Student: The target is 7,8-dihydroneopterin aldolase from Oceanospirillaceae.

Target sequence: MDTIFIQGLRFDAIIGIYPQERIKKQPMVVDIEMATDIKPAALNNDLDSSINYAAVSEAVIQFCVAAEAELLETLAENLAEYLIREFNISGLRLSIGKPIAVPEAQLVGVKIARGICF

Starting minibinder: MSEYERRKEELEERAILSVAYQLIRLMRKFKEAGNERRYERYKKRVERLIKKLSNEKDKKEAEEALREAQ

Predicted complex (target, then binder):
Amino acid sequence: MDTIFIQGLRFDAIIGIYPQERIKKQPMVVDIEMATDIKPAALNNDLDSSINYAAVSEAVIQFCVAAEAELLETLAENLAEYLIREFNISGLRLSIGKPIAVPEAQLVGVKIARGICF
Amino acid sequence: MSEYERRKEELEERAILSVAYQLIRLMRKFKEAGNERRYERYKKRVERLIKKLSNEKDKKEAEEALREAQ
Repeated sequence: MDTIFIQGLRFDAIIGIYPQERIKKQPMVVDIEMATDIKPAALNNDLDSSINYAAVSEAVIQFCVAAEAELLETLAENLAEYLIREFNISGLRLSIGKPIAVPEAQLVGVKIARGICF
Repeated sequence: MSEYERRKEELEERAILSVAYQLIRLMRKFKEAGNERRYERYKKRVERLIKKLSNEKDKKEAEEALREAQ
């Protein structure tokens, strides 16, 4: 199973339950892997046969900014639902993290997989 | 306006609409649970998102969904 991926997508959004988190945007980092067959696009040199990772990246940013989510778990579930439907993704692995939430950690967050296994 | 900028605006519109419907589902859950404070907060968030929509058909449908969740 081939994949198209986005790694280290960084942007600012409202996320979390603490009062200061509800007021001020903080950095978020998103990783995505999407199951696909790249042969149709590759063999026909046809962009329309492939997942548009630039469009997916923009969709992720716009969704997370609009959501102003409280829990990463809820955001991850809802974002995955949206991406699968919007881009007709058969299988998705998604990581969402908060790079500054725990100073001693490089990243804390959630990882989920939805759709077919790959 | 470039094709790139047009596509970006379309993606923004679709993302806002998707979030609005998902928040409406949460509103219904808070109402069923009797959590009036969270219900009202999420209702106001949905109202803000709907105002950002520019497509009138999408806006009307989202407004009806919001009305039905009240």

All structures and binding effects here are computed predictions rather than measurements.

Suppose Leu11Tyr/Arg38Leu were introduced into the binder. What would happen to its binding?

Tutor: Probably little change, by prediction. On the binder's first helix, Tyr11 keeps leucine's contacts with target Ala55 and Glu58 and adds Ala59 and Phe87. On the second, Leu38 gives up a salt bridge to target Glu70. Gain and loss may cancel, and the starting design remains the parent.

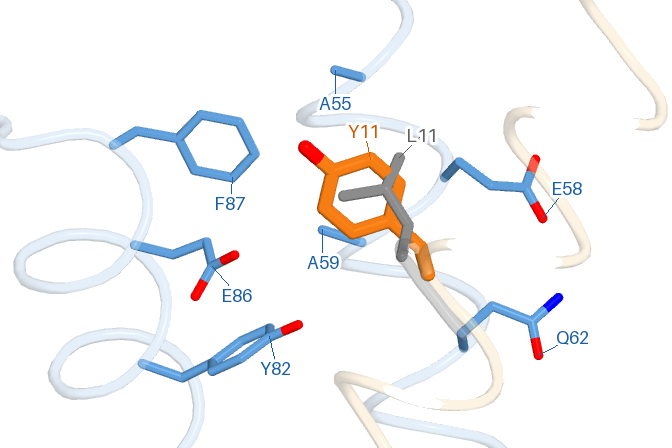
Leu11Tyr near target Ala55, Glu58, Ala59 and Phe87, with the old side chain gray, the new one orange and target residues blue. Here and below, any dashes link polar atoms that lie close in one sampled model; the text counts only contacts that most of the models share.

Student: How would Glu12Ser change the interaction with the target?

Tutor: It likely wouldn't change the predicted binding. Serine touches target Gln62 as glutamate does and adds a hydrogen bond, which may earn little where water competes for it.

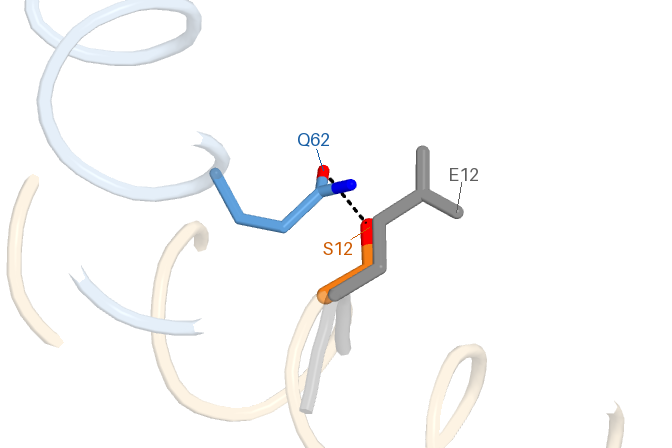
Glu12Ser beside target Gln62.

Student: True or false: relative to the parent, Lys8Arg would favor binding.

Tutor: False; predicted binding is essentially unaffected. Lysine rests against target Glu58, while arginine keeps the charge but only grazes Glu58 and Gln62.

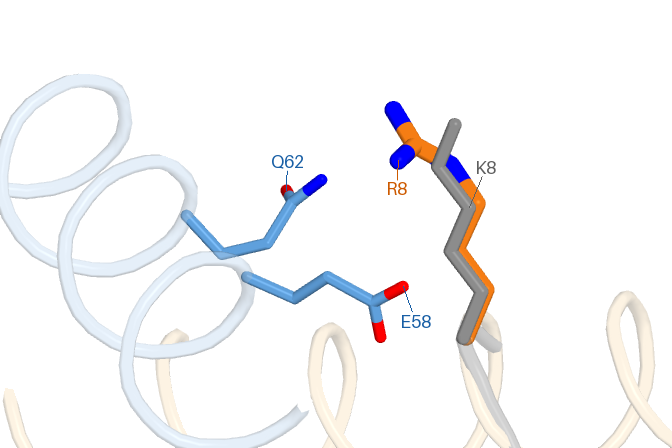
Lys8Arg with target Glu58 and Gln62.

Student: What's the binding outcome of Arg7Ser/Arg14Lys/Ser18Pro/Arg45Asn?

Tutor: A predicted reduction, with a shifted pose. Position 7 has little contact to lose, but Lys14 drops arginine's salt bridge to target Glu86. Pro18 loses serine's hydrogen bond to target Arg85 and may distort the first helix. Asn45 bonds to the target backbone at Ala67 but no longer at Glu68. Any of these could contribute.

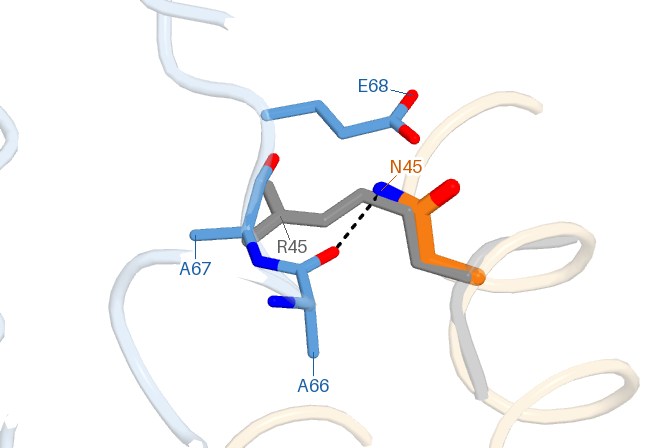
Arg45Asn near target Ala66, Ala67 and Glu68, with the old binder laid onto the new pose.

Student: Does Arg14Tyr/Ala15Trp/Ser18Tyr/Leu49Ile strengthen binding?

Tutor: No, predicted binding gets much weaker, and no reliable pose emerges. In the parent, Ala15 sits against target Gln62 and Phe63, and Ser18 against Tyr82, so large rings there plausibly hold the helices apart. The candidate also removes the arginine paired with target Glu86, while position 49 is peripheral.

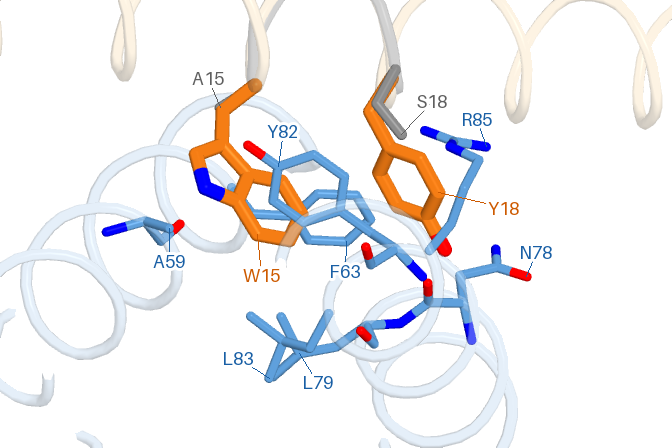
Ala15Trp/Ser18Tyr near target Ala59, Phe63, Tyr82 and Arg85, with the candidate laid onto the parent's pose.

Student: Suppose we introduce Glu12Asp/Arg14Glu/Gln22Arg/Arg48Glu. What happens?

Tutor: Binding is predicted to weaken greatly. Asp12 still touches target Gln62, but the charge reversals at 14 and 48 break salt bridges to target Glu86 and Glu68, leaving Glu14 facing a like charge. The binder's new Arg22 pairs with target Glu81 yet also approaches Arg85. Mismatched charges are a likely cause.

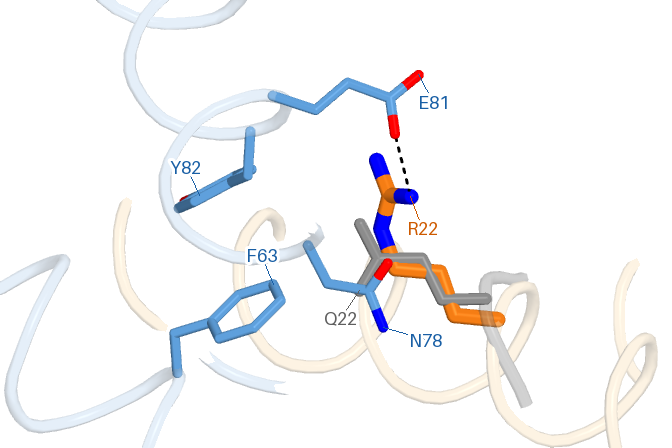
Gln22Arg among target Phe63, Asn78, Glu81 and Tyr82.

Student: How would Val19Trp/Gln22Asn change the interaction?

Tutor: It would sharply weaken predicted binding, leaving no dependable pose. The parent's Val19 nestles against target Phe63, Ala66 and Ala67, where tryptophan is probably too large. Asparagine may also be too short for Gln22's hydrogen bonds to target Asn78 and Glu81.

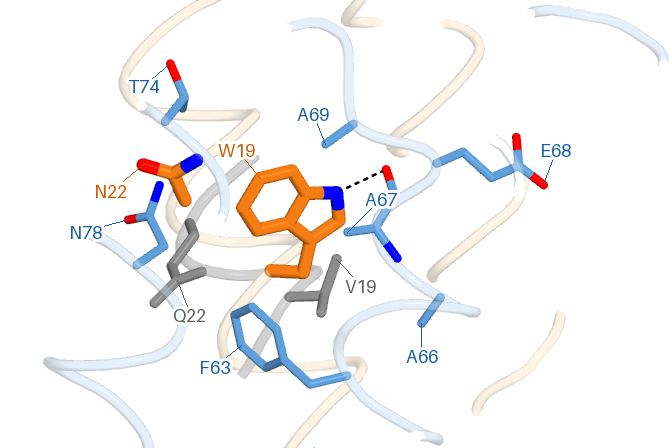
Val19Trp/Gln22Asn near target Phe63, Ala66, Ala67 and Asn78.

Student: True or false: Leu11Ile/Glu12Leu would favor binding.

Tutor: True, by prediction, and this candidate becomes the parent. Ile11 keeps target Ala55 and Glu58 and adds Ala59. Leu12 lies against target Gln62 as glutamate does, but offers a nonpolar surface and removes a negative charge near the acidic target. Either replacement could supply the gain.

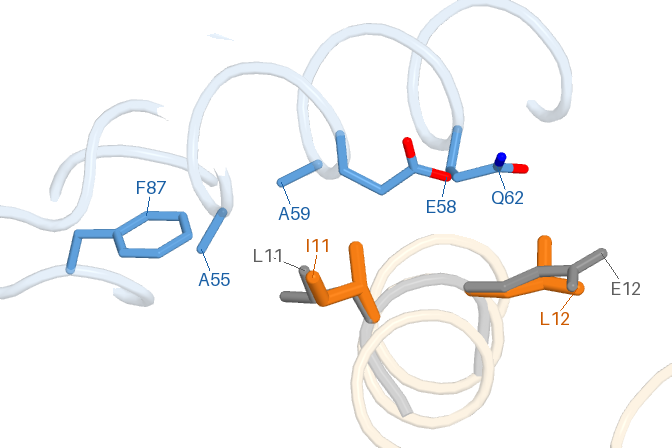
Leu11Ile/Glu12Leu with target Ala55, Glu58, Ala59 and Gln62.

Student: What's the outcome of Ile11Arg/Gln22Ser/Arg45Phe/Leu49Val?

Tutor: A large predicted reduction, without a trustworthy pose. Arg11 brings charge to a spot beside target Ala55 and Ala59, serine offers less surface to target Phe63 and Asn78, and phenylalanine cannot make Arg45's hydrogen bonds to the target backbone. Leu49 only brushes target Ala66, so shortening it may matter less.

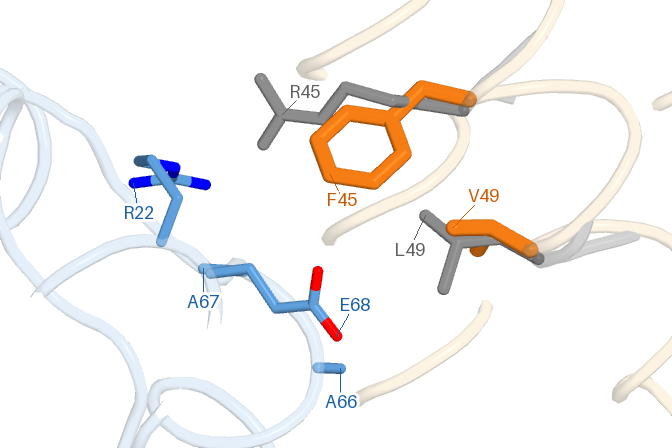
Arg45Phe/Leu49Val near target Arg22, Ala66, Ala67 and Glu68, with the candidate laid onto the parent's pose.

Student: Does Arg25Asp/Leu49Gln strengthen binding?

Tutor: No, modelled binding gets weaker. Gln49 gains a hydrogen bond to the backbone of target Ala66, but Asp25 loses the salt bridge to target Glu81. An acid near that glutamate may be unwelcome, or losing leucine may unsettle the binder's own packing.

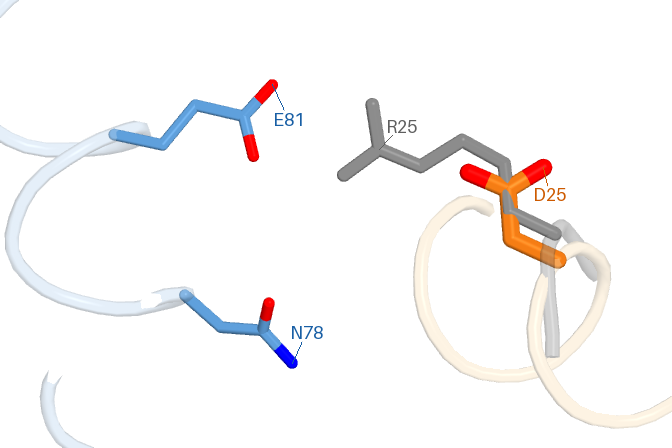
Arg25Asp with target Asn78 and Glu81.

Student: Suppose the binder carried Ala15Lys/Gln22Tyr. What would happen?

Tutor: Predicted binding would fall steeply, with no credible pose. Lysine puts a long, charged chain where alanine fits closely against target Gln62 and Phe63. Tyrosine changes the contact with target Phe63 and Asn78 at the same time, so their effects can't be separated.

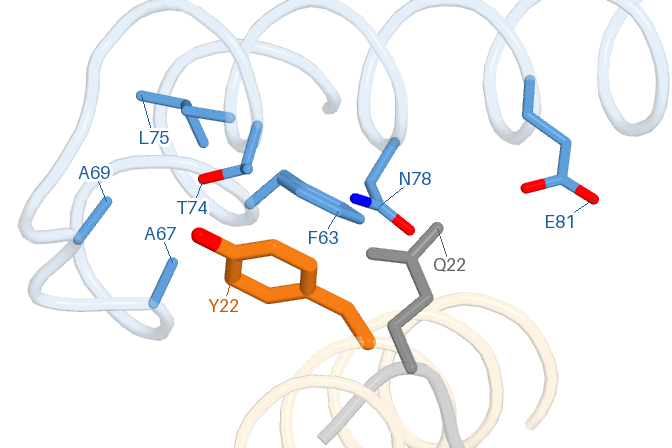
Gln22Tyr among target Phe63, Ala67, Thr74, Leu75 and Asn78.

Student: How would Gln22Phe change the interaction?

Tutor: It is predicted to strengthen it, and it is carried forward. Glutamine touches target Phe63 and Asn78 and bonds to the latter's backbone. Phenylalanine forfeits that bond but also reaches Ala67, Thr74 and Leu75, while binder Arg25 gains a hydrogen bond to Asn78. Covering this largely nonpolar pocket apparently outweighs the lost bond.

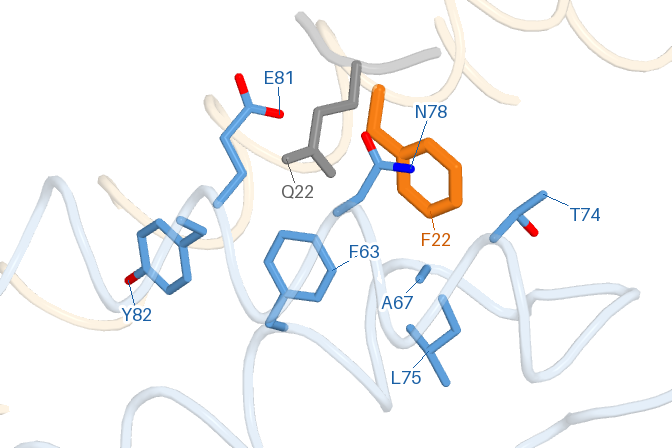
Gln22Phe among target Phe63, Ala67, Thr74, Leu75 and Asn78.

Student: True or false: Lys8Arg/Arg41Tyr/Arg45Lys/Asp58Leu would favor binding.

Tutor: True in the predictions, making this the new parent. Arg8 now forms a salt bridge with target Glu58. Tyr41 hydrogen-bonds to target Arg22, where arginine has no lasting contact. Lys45 trades backbone bonds for a salt bridge to target Glu68, though it stays near that Arg22. Binder position 58, on the third helix, makes no steady contact either way. Ile11 also moves from target Ala55, Glu58 and Ala59 to Tyr82, Glu86 and Phe87. Lys8Arg alone is neutral in the starting design, and no single replacement can be credited.

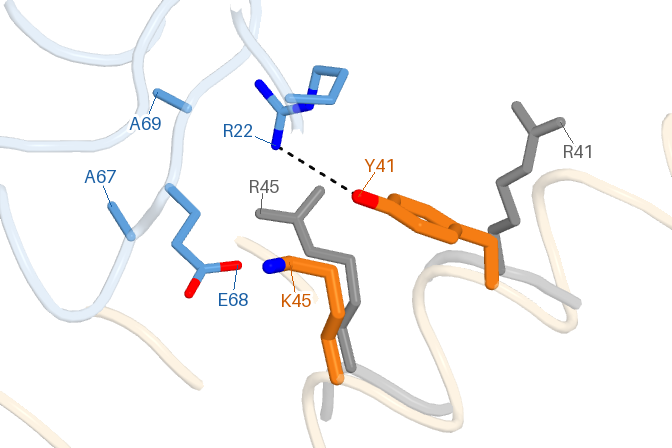
Arg45Lys/Arg41Tyr near target Arg22, Ala67 and Glu68.

Student: What's the binding outcome of Arg25Ile?

Tutor: No meaningful predicted shift, so the parent stays. Isoleucine loses the bonds to target Asn78 and Glu81, and binder Phe22 slips off Ala67. Those bonds seem dispensable, suggesting that the Arg25Asp/Leu49Gln result reflects the added acid or the glutamine more than the missing bridge.

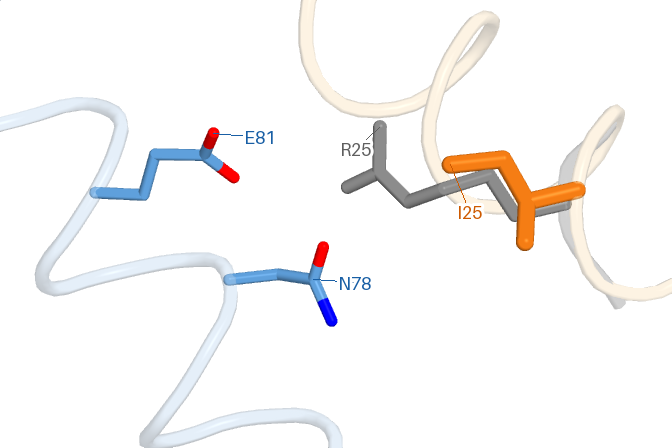
Arg25Ile with target Asn78 and Glu81.

Student: Does Arg14Tyr/Ile16Met/Ser18Lys/Tyr42Lys strengthen binding?

Tutor: No, computed binding gets far weaker, and the pose is uncertain. The candidate removes Arg14's bridge to target Glu86 and Tyr42's hydrogen bond to target Glu70, and alters the side chain at 16 that meets target Gln62. Lysine may also overfill Ser18's place against target Phe63 and Tyr82.

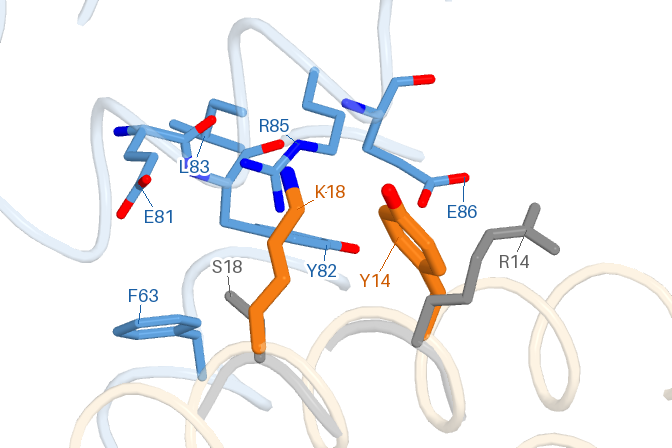
Ser18Lys/Arg14Tyr near target Phe63, Tyr82, Arg85 and Glu86, with the candidate laid onto the parent's pose.

Student: Suppose we introduce Ala15Glu/Val19Ile/Leu23Phe/Tyr41Leu. What happens?

Tutor: Binding is expected to weaken greatly, with no convincing pose. Glutamate would bury a charge at Ala15's position against target Gln62 and Tyr82. Ile19 and Phe23 add bulk near target Ala67, and Leu41 cannot hydrogen-bond to target Arg22. Crowding is plausible, though unconfirmed.

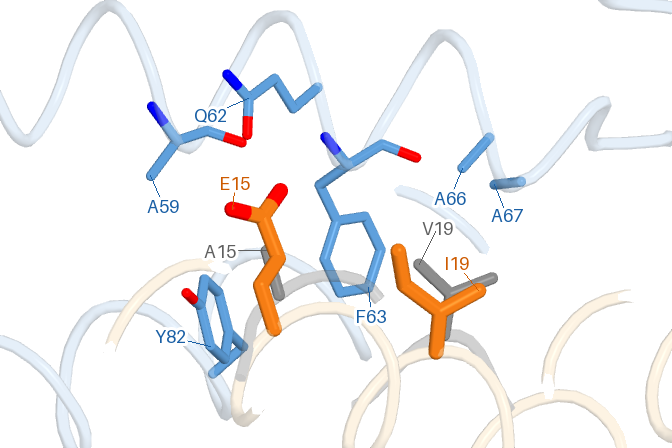
Ala15Glu/Val19Ile near target Gln62, Phe63, Ala66, Ala67 and Tyr82.

Student: How would Arg8Leu/Val19Ile/Arg38Phe/Tyr41Leu change the interaction?

Tutor: It would markedly weaken predicted binding. Leu8 touches target Ala55 and Glu58 but loses the salt bridge, Phe38 loses the bridge to target Glu70, and Leu41 the bond to target Arg22. Ile19 keeps valine's partners, yet binder Ser18 and Phe22 come off target Phe63, so its extra carbon may prop the interface open. Binder Lys45 gains a bridge to Glu70, apparently too little compensation.

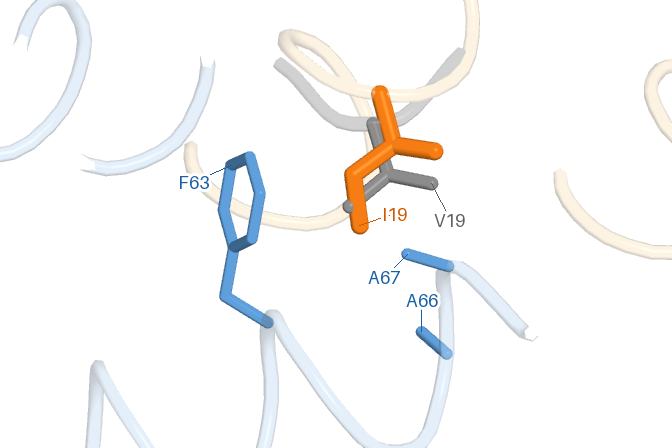
Val19Ile against target Phe63, Ala66 and Ala67.

Student: True or false: Leu12Phe/Ser18Gln/Phe22Tyr/Arg25Phe would favor binding.

Tutor: False; it is predicted to disfavor binding strongly. Tyr22 hydrogen-bonds to target Thr74 but leaves Phe63 and Leu75. Gln18 also loses target Phe63, Phe12 loses Glu58, and Phe25 makes no stable contact. The larger side chains may keep the first helix from seating, though none is isolated.

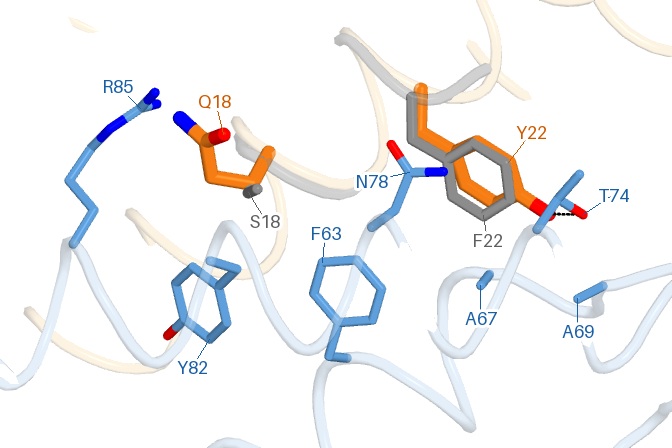
Phe22Tyr/Ser18Gln near target Phe63, Ala67, Thr74, Asn78 and Tyr82.

Student: Which design is best overall, and what does this target want?

Tutor: The best carries Lys8Arg/Leu11Ile/Glu12Leu/Gln22Phe/Arg41Tyr/Arg45Lys/Asp58Leu. Its predicted binding is far better than the starting design's, and its interface is confidently modelled.

Final sequence: MSEYERRREEILERAILSVAYFLIRLMRKFKEAGNERRYEYYKKKVERLIKKLSNEKLKKEAEEALREAQ

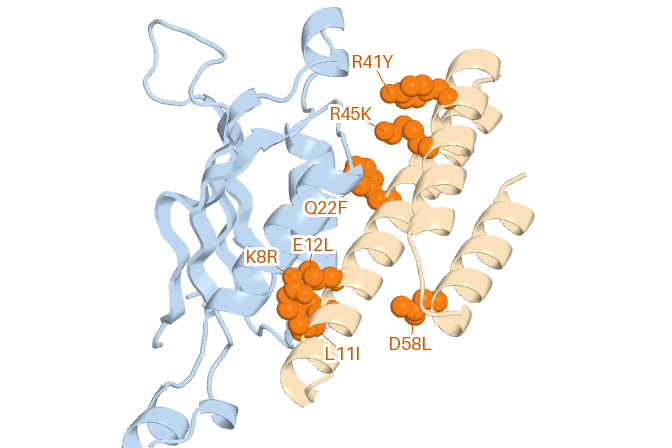
The final complex, with the target pale blue, the binder pale orange and side chains that differ from the start as orange spheres.

Tutor: The predictions favor a first helix seated closely around target Phe63 and Tyr82, with small residues at binder positions 15 and 18 and valine at 19. The clearest single gain is phenylalanine at 22, in the pocket lined by target Phe63, Ala67, Thr74, Leu75 and Asn78. Nonpolar side chains suit 11 and 12.

Around that center, the favored design pairs binder Arg8, Arg14, Arg38 and Lys45 with target Glu58, Glu86, Glu70 and Glu68, while its Tyr41 and Tyr42 hydrogen-bond to target Arg22 and Glu70. Arg25 appears optional. The predictions argue against bulk or charge at 15 and 18, enlarging 19, tyrosine at 22 and acids facing the target's glutamates, although these warnings all come from combined replacements.